# Nanobody variants against a halobacterial output domain

A loop glycine, with no side chain to shield its backbone, sits among the acidic residues of this binding site. The target is a halobacterial output domain-containing protein from Natrialbaceae, possibly shown as a single domain.

Target sequence: MPASNGDSDDANESSVLERRYDERTTASIAVVESIAAAEGVDPTAIEDEYGATLLDSVDPKALDTLVGDGDGGGTVAVEFVFLDYRVRVDDAGRIRIFDDDR

Starting nanobody: EVQLLESGGGEVQPGGSLRLSCAASGFTFSKYAMSWYRQAPGKQREWVSTISRRGRTHYAESVKGRFTISRDNAKNTLYLQMSSLRAEDTAVYYCATIKPVPYSPFDPDDLYWGQGTLVTVKP

Co-folded model of the target and the binder:
């Protein structure tokens, strides 16, 4: 069993949106698409209307390098805040978007 | 179960106004963006407007300045105030939200849809 599944996947923490990524859609791209979906807008609106890029919160190349193309065992996870969402990406190909309650 | 129930449609003269409502239930309304779409006879369903969970609003270019989206989280209700209505606004109007599911390997891009309410702007 991946060690990370039991530590951070508390039954009372509900995601707003969940998405998968792989070698065809990198984690950084899939994060932006997921945030756009959660906001109900086209991904171009993130920059055009919100004035935001993922780089404001995390280096996209560093993120993609850390989690790879999503074929890992779930032992590496990255968490950051983007546009008032808490985002968690793991190396098993999962992206989970939560309310930012900090 | 998620339910979205639109109301407020009807016939109006050009230049008139209507207010649409969408009653939502079965999910935590305040955590999700809500959208209006419309479908004119013989055309594809098109996006009209979105309001984010924090109240940021977005509009299709064809309705900017004439339509105002709003939400009342205490009443679980989405609104669309339509003004300066034109014949081209005639359509069935639907409210929609992204499916609020727990973690899943399935693609979460699917939307929940209401039944629609017809708006007719007379010639």
């Amino acid at each position: 069993m991946p060690a990370s599944n039991g530590d951070s996947d508390d039954a009372n923490e509900s995601s707003v949106l969940e998405r998968r990524y792989d070698e065809r859609t990198t984690a950084s791209i899939a994060v932006v698409e997921s945030i756009a979906a959660a906001e109900g807008v086209d991904p171009t609106a993130i920059e055009d209307e919100y004035g935001a890029t993922l780089l404001d919160s995390v280096d996209p190349k560093a993120l993609d390098t850390l989690v790879g193309d999503g074929d890992g065992g779930g032992t590496v996870a990255v968490e950051f805040v983007f546009l008032d969402y808490r985002v968690r990406v793991d190396d098993a190909g999962r992206i989970r978007i939560f309310d930012d309650d900090r | 179960e998620v339910q979205l129930l639109e109301s407020g449609g009807g016939e109006v003269q050009p230049g008139g106004s209507l207010r649409l409502s969408c009653a939502a239930s079965g999910f935590t309304f305040s955590k999700y963006a809500m959208s209006w779409y419309r479908q004119a006879p013989g055309k594809q369903r098109e996006w009209v407007s979105t309001i984010s969970r924090r109240g940021r609003t977005h509009y299709a270019e064809s309705v900017k300045g004439r339509f105002t989206i709003s939400r009342d989280n205490a009443k679980n209700t989405l609104y669309l105030q339509m003004s300066s209505l034109r014949a081209e606004d005639t359509a069935v109007y639907y409210c929609a939200t992204i499916k609020p599911v727990p973690y899943s390997p399935f693609d979460p891009d699917d939307l929940y849809w209401g039944q629609g309410t017809l708006v007719t702007v007379k010639p």

All structures and outcomes here come from a model that predicts structure, and none has been tested experimentally. Numbering runs sequentially along each chain and follows no antibody scheme.

That glycine is target G40, and binder T50 in CDR2 hydrogen-bonds to its backbone. Other CDR2 residues reach target V41, E49, Y50, D84, Y85 and D99. CDR1 touches target V16, E39 and D99, while binder I98 in CDR3 rests against target L17 and A37. Each mutant edits the binder and is compared with the baseline, the best design so far.

## 1. K31S

K31S in CDR1 is a poorer predicted binder and is dropped. Lysine lies against target D99, whereas serine hydrogen-bonds to the backbone of target V16 in a shifted pose. Binder Y32, A33 and T50 lose contacts with target V16, E39 and G40, respectively, which probably outweighs the new bond.

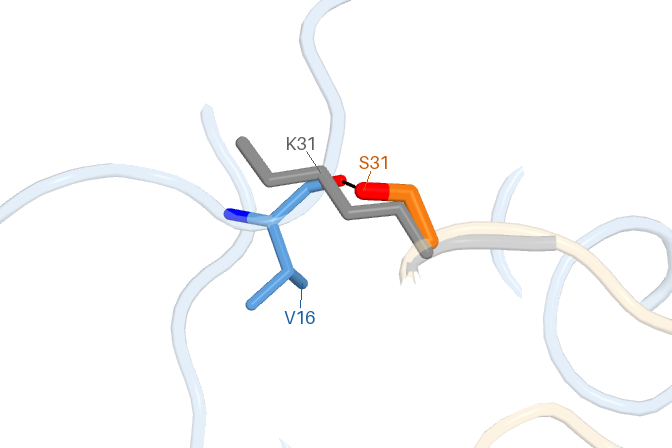
K31S near target V16, with the old binder laid onto the new pose, the old side chain gray, the new one orange and the target blue. Here and below, any dashes link polar atoms that lie close in one sampled model; only those that persist from model to model count as bonds in the text.

## 2. T50P

With T50P in CDR2, predicted affinity is far lower, and the baseline stays. Threonine sits against target G40 and hydrogen-bonds to its backbone. The mutant cannot be placed reliably, so its contacts are unknown, but proline removes the hydroxyl and may distort the binder's backbone.

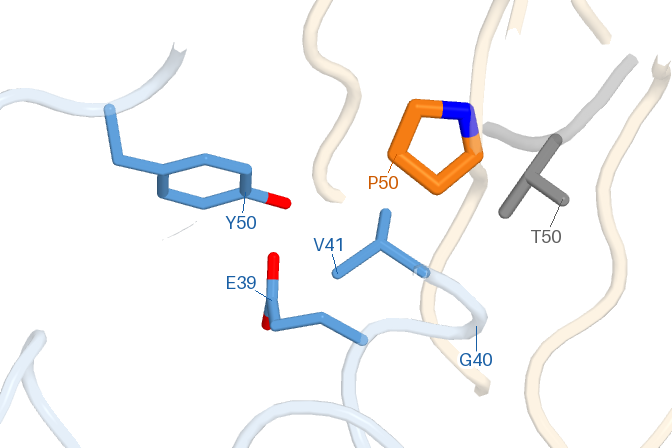
T50P with target E39, G40, V41 and Y50.

## 3. A33L

A33L in CDR1 is predicted to destabilize the complex severely and is discarded. Alanine's methyl group fits against target E39, and leucine yields no trustworthy pose. A plausible reading is that the space is too tight for a long, branched side chain.

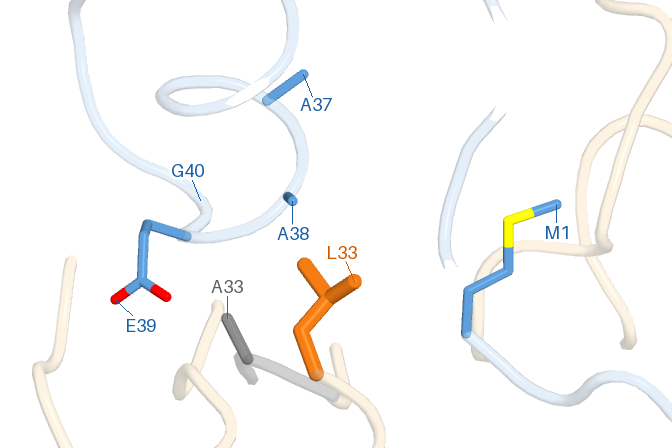
A33L with target A37, A38, E39 and G40.

## 4. R54G and Y103D

The mutant combining R54G in CDR2 and Y103D in CDR3 is predicted to bind better and becomes the baseline. Glycine gives up arginine's salt bridge to target D84, and binder position 103 has no consistent contact before or after. The pose shifts: binder K31 leaves target D99, while target R19 gains hydrogen bonds to the backbone of binder K99 and P100 and contact with binder P102. Closer engagement of CDR3 may explain the gain, but neither edit can be credited alone.

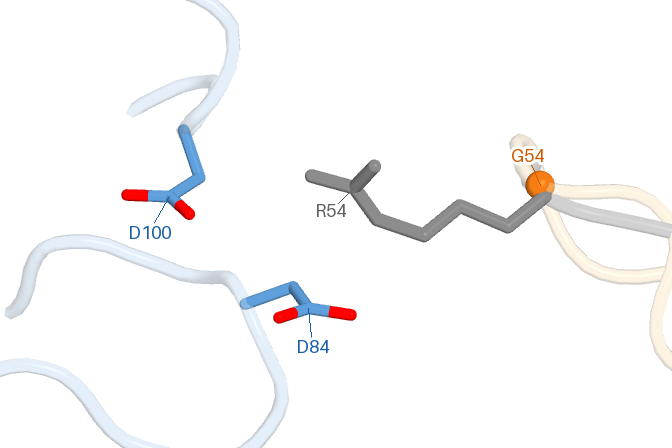
R54G with target D84 and D100.

## 5. R53Y

R53Y in CDR2 makes a much poorer predicted binder, so arginine stays. Both side chains touch target Y85 and hydrogen-bond to the backbone of target D84. Tyrosine also lies against target D99 and D100, but cannot form arginine's salt bridge to D99. The pose moves, bringing binder framework residues S35, Y37 and W47 onto the target while K31, Y32 and T50 lose contacts. Removing a positive charge from this acidic patch is a likely cause.

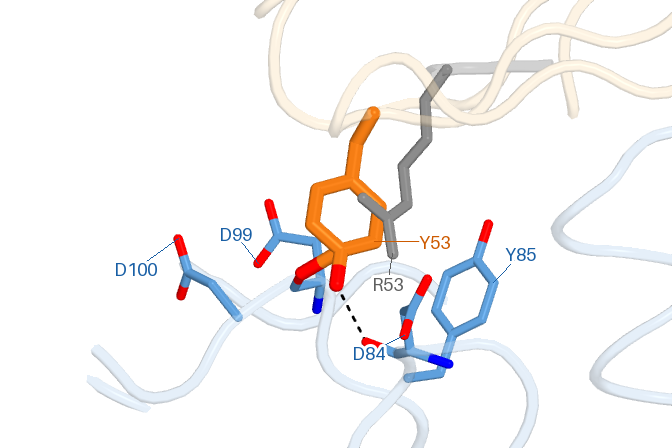
R53Y with target D84, Y85, D99 and D100.

## 6. H58K and P102I

Together, H58K in CDR2 and P102I in CDR3 lower predicted affinity sharply, and the pair is rejected. Histidine touches target V41 and Y50 and hydrogen-bonds to target E49 and Y50, while lysine engages only E49, through a salt bridge. Isoleucine keeps proline's contact with target R19 and adds backbone pairing with target E18. Elsewhere, binder K31 trades target V16 for D99, and binder F106 and P108 lose contacts. This mutant alone cannot apportion the loss.

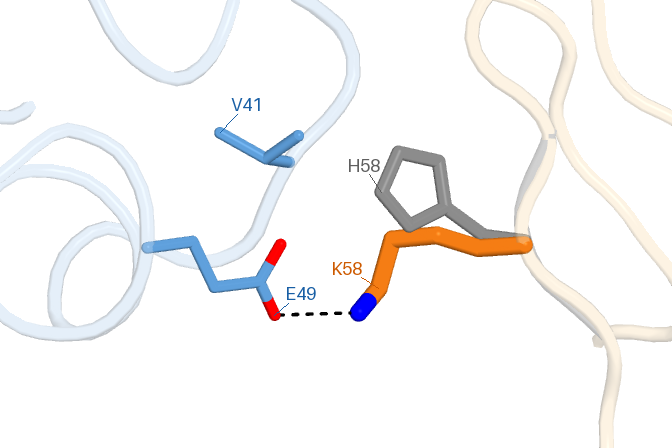
H58K with target V41 and E49, the old binder laid onto the new pose.

## 7. R53K

R53K leaves predicted affinity about the same, and the baseline holds. Lysine loses the hydrogen bond to the backbone of target D84 but retains the contact with target Y85 and the salt bridge to target D99. Set beside R53Y, this suggests that the charge matters more than that hydrogen bond.

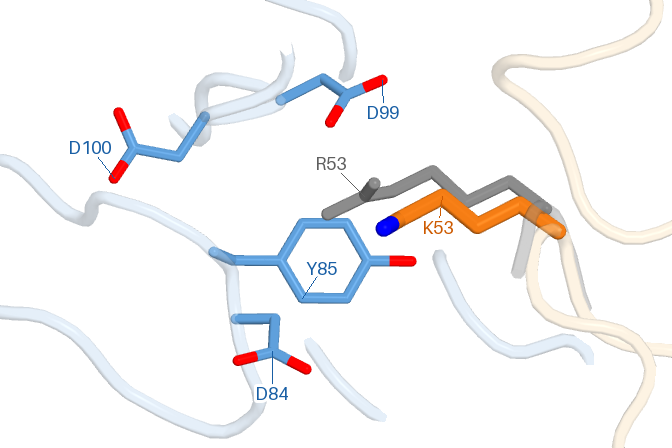
R53K with target D84, Y85, D99 and D100.

## 8. P100Y

P100Y in CDR3 is predicted to bind far worse and is set aside. The proline's backbone hydrogen-bonds to target R19 and to the backbone of target E18, on a strand. The mutant's placement is too uncertain to interpret. Proline's ring may hold the loop in a shape suited to meeting that strand.

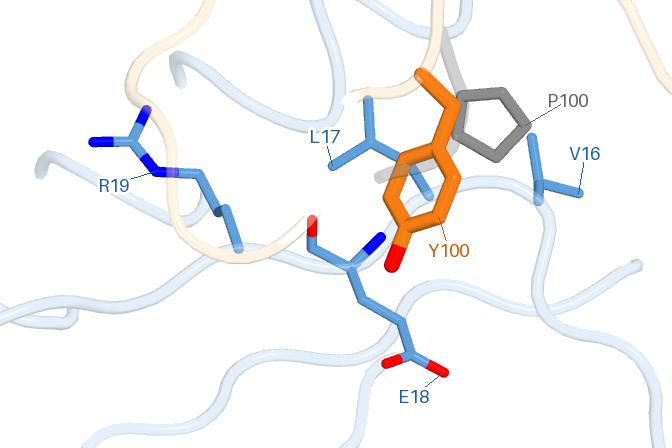
P100Y with target V16, L17, E18 and R19.

## 9. Y32N and V101M

Pairing Y32N in CDR1 with V101M in CDR3 is predicted to destabilize the complex greatly, and neither is kept. Tyrosine covers target V16 and hydrogen-bonds to its backbone, whereas asparagine finds no lasting partner. Methionine only grazes target E18, where valine sits closely. Binder K31 leaves target V16, and binder K99 and P100 lose their bonds to target R19. New contacts from binder P102, P105 and F106 apparently do not compensate, and either edit could be responsible.

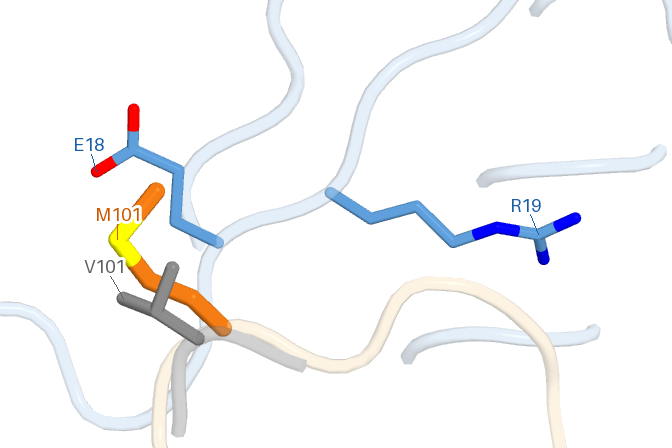
V101M with target E18 and R19.

## 10. P102I

On its own, P102I is a better predicted binder and becomes the baseline. Isoleucine keeps the contact with target R19, reaches target L17 and pairs backbone to backbone with target E18. Unlike proline it has a backbone NH, and its branched side chain suits a strand. These gains seem to outweigh the contacts that binder K31, K99 and P100 lose as the pose shifts. The result also points to H58K as the liability in mutant 6.

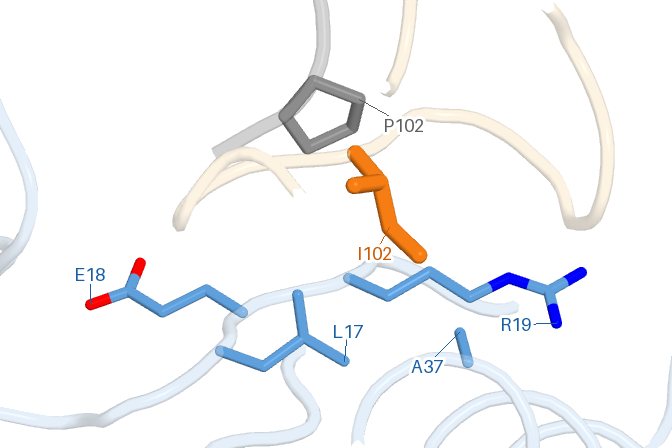
P102I with target L17, E18, R19 and A37.

## 11. P100I

Predicted affinity is much lower with P100I, so proline remains. The backbone hydrogen bond to target E18 survives, but the pose shifts and binder I102 leaves target L17, while binder K31 and V101 gain contacts. These changes hardly explain so large a drop. As with P100Y, the loop may need proline's rigidity.

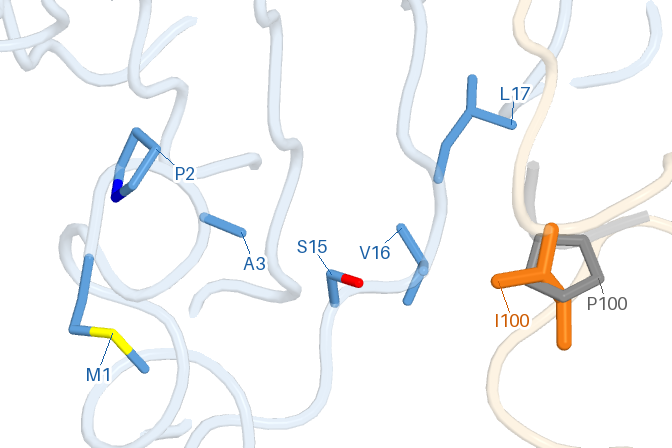
P100I with target residues including S15, V16 and L17.

## 12. L111Y

L111Y in CDR3 is predicted to stabilize the complex and joins the baseline. Neither leucine nor tyrosine makes a lasting contact with the target. Elsewhere, binder K31 settles against target V16 and binder F106 against target E33. The effect is presumably indirect, perhaps through the shape of CDR3.

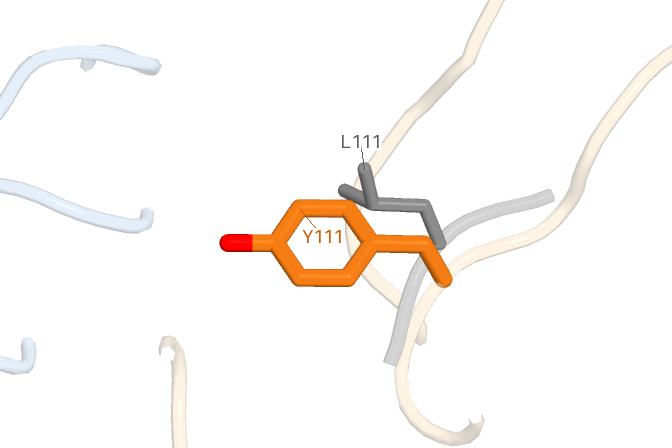
L111Y, with no target residue near enough to draw.

## 13. S52T

S52T in CDR2 is predicted to bind about as well as the baseline and is not adopted. Serine just brushes target E39, and threonine, with its extra methyl group, rests against it. The fuller contact seems to add little.

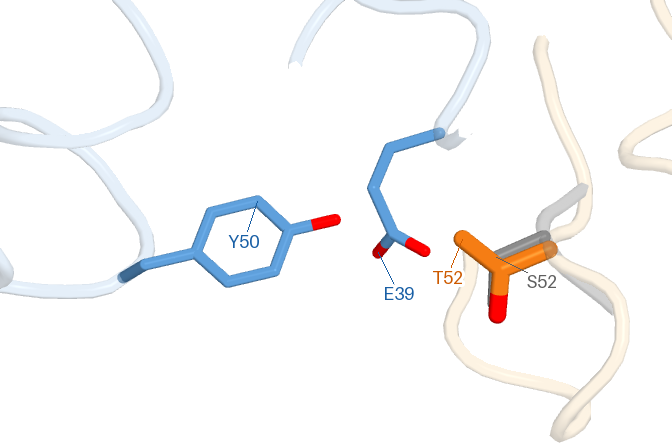
S52T with target E39 and Y50.

## 14. R53K and I98T

Combining R53K with I98T in CDR3 gives a poorer predicted binder, and the baseline stands. Lysine preserves the salt bridge to target D99 and still touches target Y85, but loses the hydrogen bonds to target D84 and Y85. Threonine keeps isoleucine's contact with target A37 and loses target L17. Because R53K was neutral earlier, the smaller, more polar threonine is the likelier cause, although the baseline has changed since then.

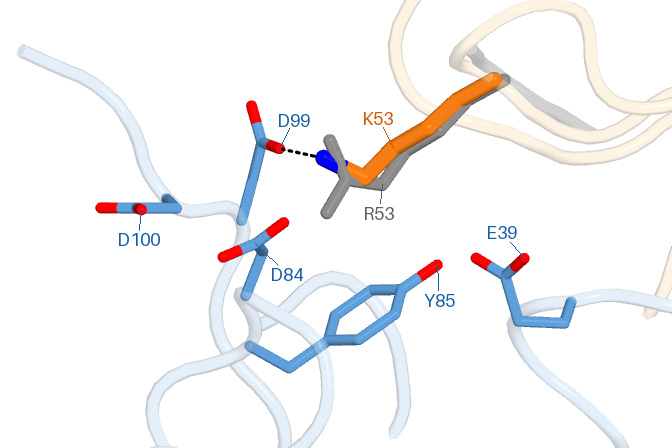
R53K with target E39, D84, Y85, D99 and D100.

## 15. A33P and P105N

A33P in CDR1 with P105N in CDR3 is predicted to bind worse, and both are dropped. Proline at binder position 33 extends alanine's contact with target E39 to target A38 and G40. Asparagine at binder position 105 gives up proline's contact with target R19 and hydrogen-bonds to target E33, which binder F106 no longer touches. Adding or removing a proline could reshape either loop, and the two effects cannot be separated.

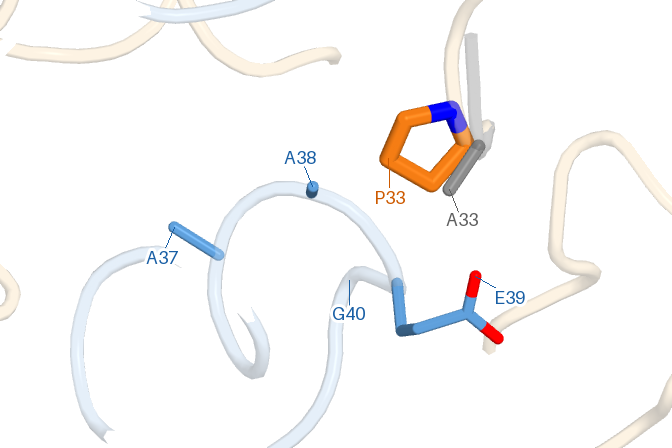
A33P with target A37, A38, E39 and G40.

## 16. Y32I and D103E

With Y32I and D103E, predicted affinity is essentially unchanged, so the baseline stays. Isoleucine meets target A38 in place of tyrosine's contacts with target V16, which binder K31 also leaves. Glutamate only skims target R19, where the aspartate's backbone makes a hydrogen bond. The new hydrophobic contact may offset these losses, though the edits could mask each other.

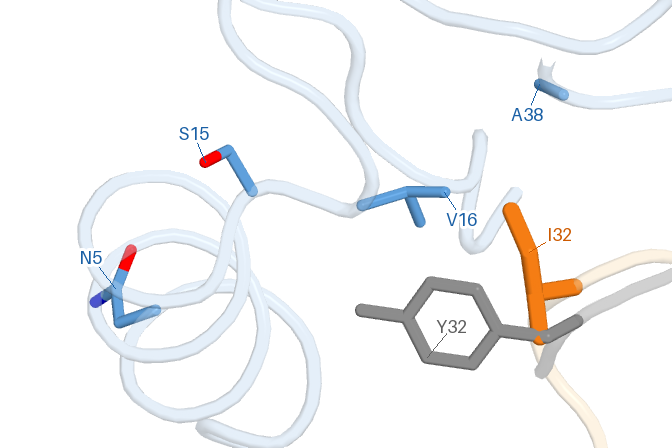
Y32I with target N5, S15, V16 and A38.

## 17. R53Y and P100F

R53Y plus P100F is predicted to destabilize the complex heavily and is rejected. No dependable pose emerges. The edits remove the charge that pairs with target D99 and the proline whose backbone meets target E18. The outcome agrees with mutants 5, 8 and 11, without showing how much each edit costs.

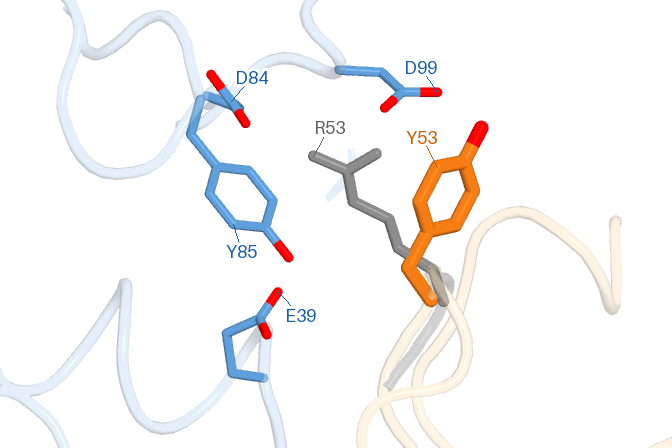
R53Y with target E39, D84, Y85 and D99, the mutant laid onto the earlier design's pose.

## 18. I102F

I102F makes little difference to predicted affinity, and isoleucine is retained. Phenylalanine keeps the backbone pairing with target E18 and the contacts with target L17 and R19. It also spreads over target E18, S34 and A37, and binder K31 gains a salt bridge to target D99. What the two residues share seems to matter more than the extra surface.

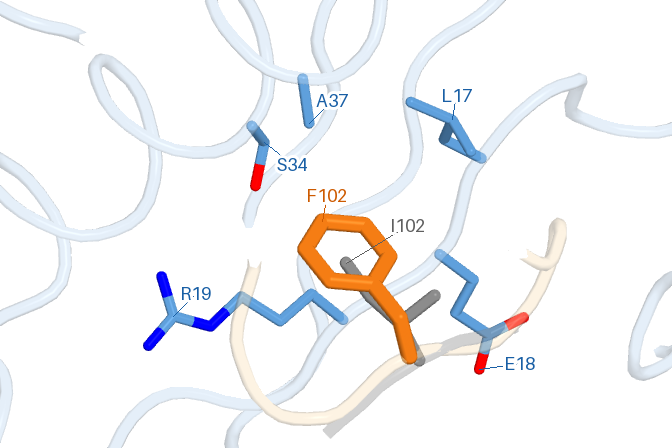
I102F with target L17, E18, R19, S34 and A37.

## The resulting design

The best design overall is mutant 12, which carries R54G, P102I, Y103D and L111Y. It is predicted to bind far better than the start, and its interface is modelled with confidence.

Final nanobody: EVQLLESGGGEVQPGGSLRLSCAASGFTFSKYAMSWYRQAPGKQREWVSTISRGGRTHYAESVKGRFTISRDNAKNTLYLQMSSLRAEDTAVYYCATIKPVIDSPFDPDDYYWGQGTLVTVKP

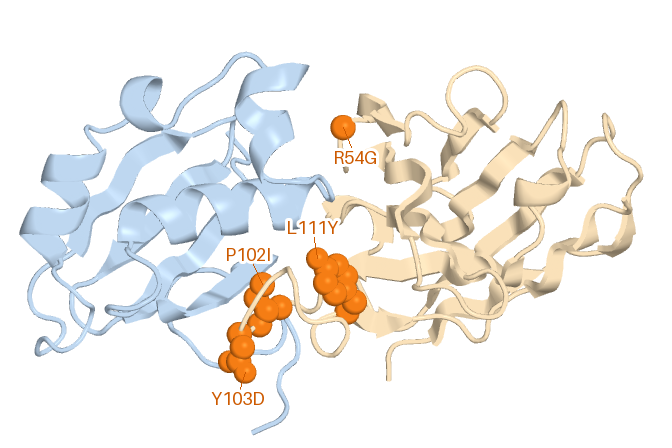
The whole final complex, with the target pale blue, the binder pale orange and the side chains that differ from the start as orange spheres.

## What this target wants from a binder

The predictions favor a CDR3 that pairs its backbone with the target strand at E18. Proline suits binder position 100, while position 102 does better with a hydrophobic residue that has a backbone NH, either isoleucine or phenylalanine. Binder I98 adds hydrophobic cover for target L17 and A37. Tyrosine is favored at binder position 111 without direct contact, and binder G54 and D103 are supported only as a pair.

In CDR2, the predictions favor a positive charge at binder position 53, facing target D99. They also favor threonine at binder position 50 for the backbone of target G40, and histidine at 58 to span target V41, E49 and Y50. In CDR1, a small alanine at 33 fits against target E39, lysine is preferred to serine at 31, and position 32 appears to accept tyrosine or isoleucine.

The changes to avoid in the binder are bulk at 33, proline at 50, tyrosine in place of the charge at 53, lysine at 58, replacement of P100 and probably a smaller polar residue at 98. Added contact alone, as with S52T or I102F, does not ensure higher predicted affinity.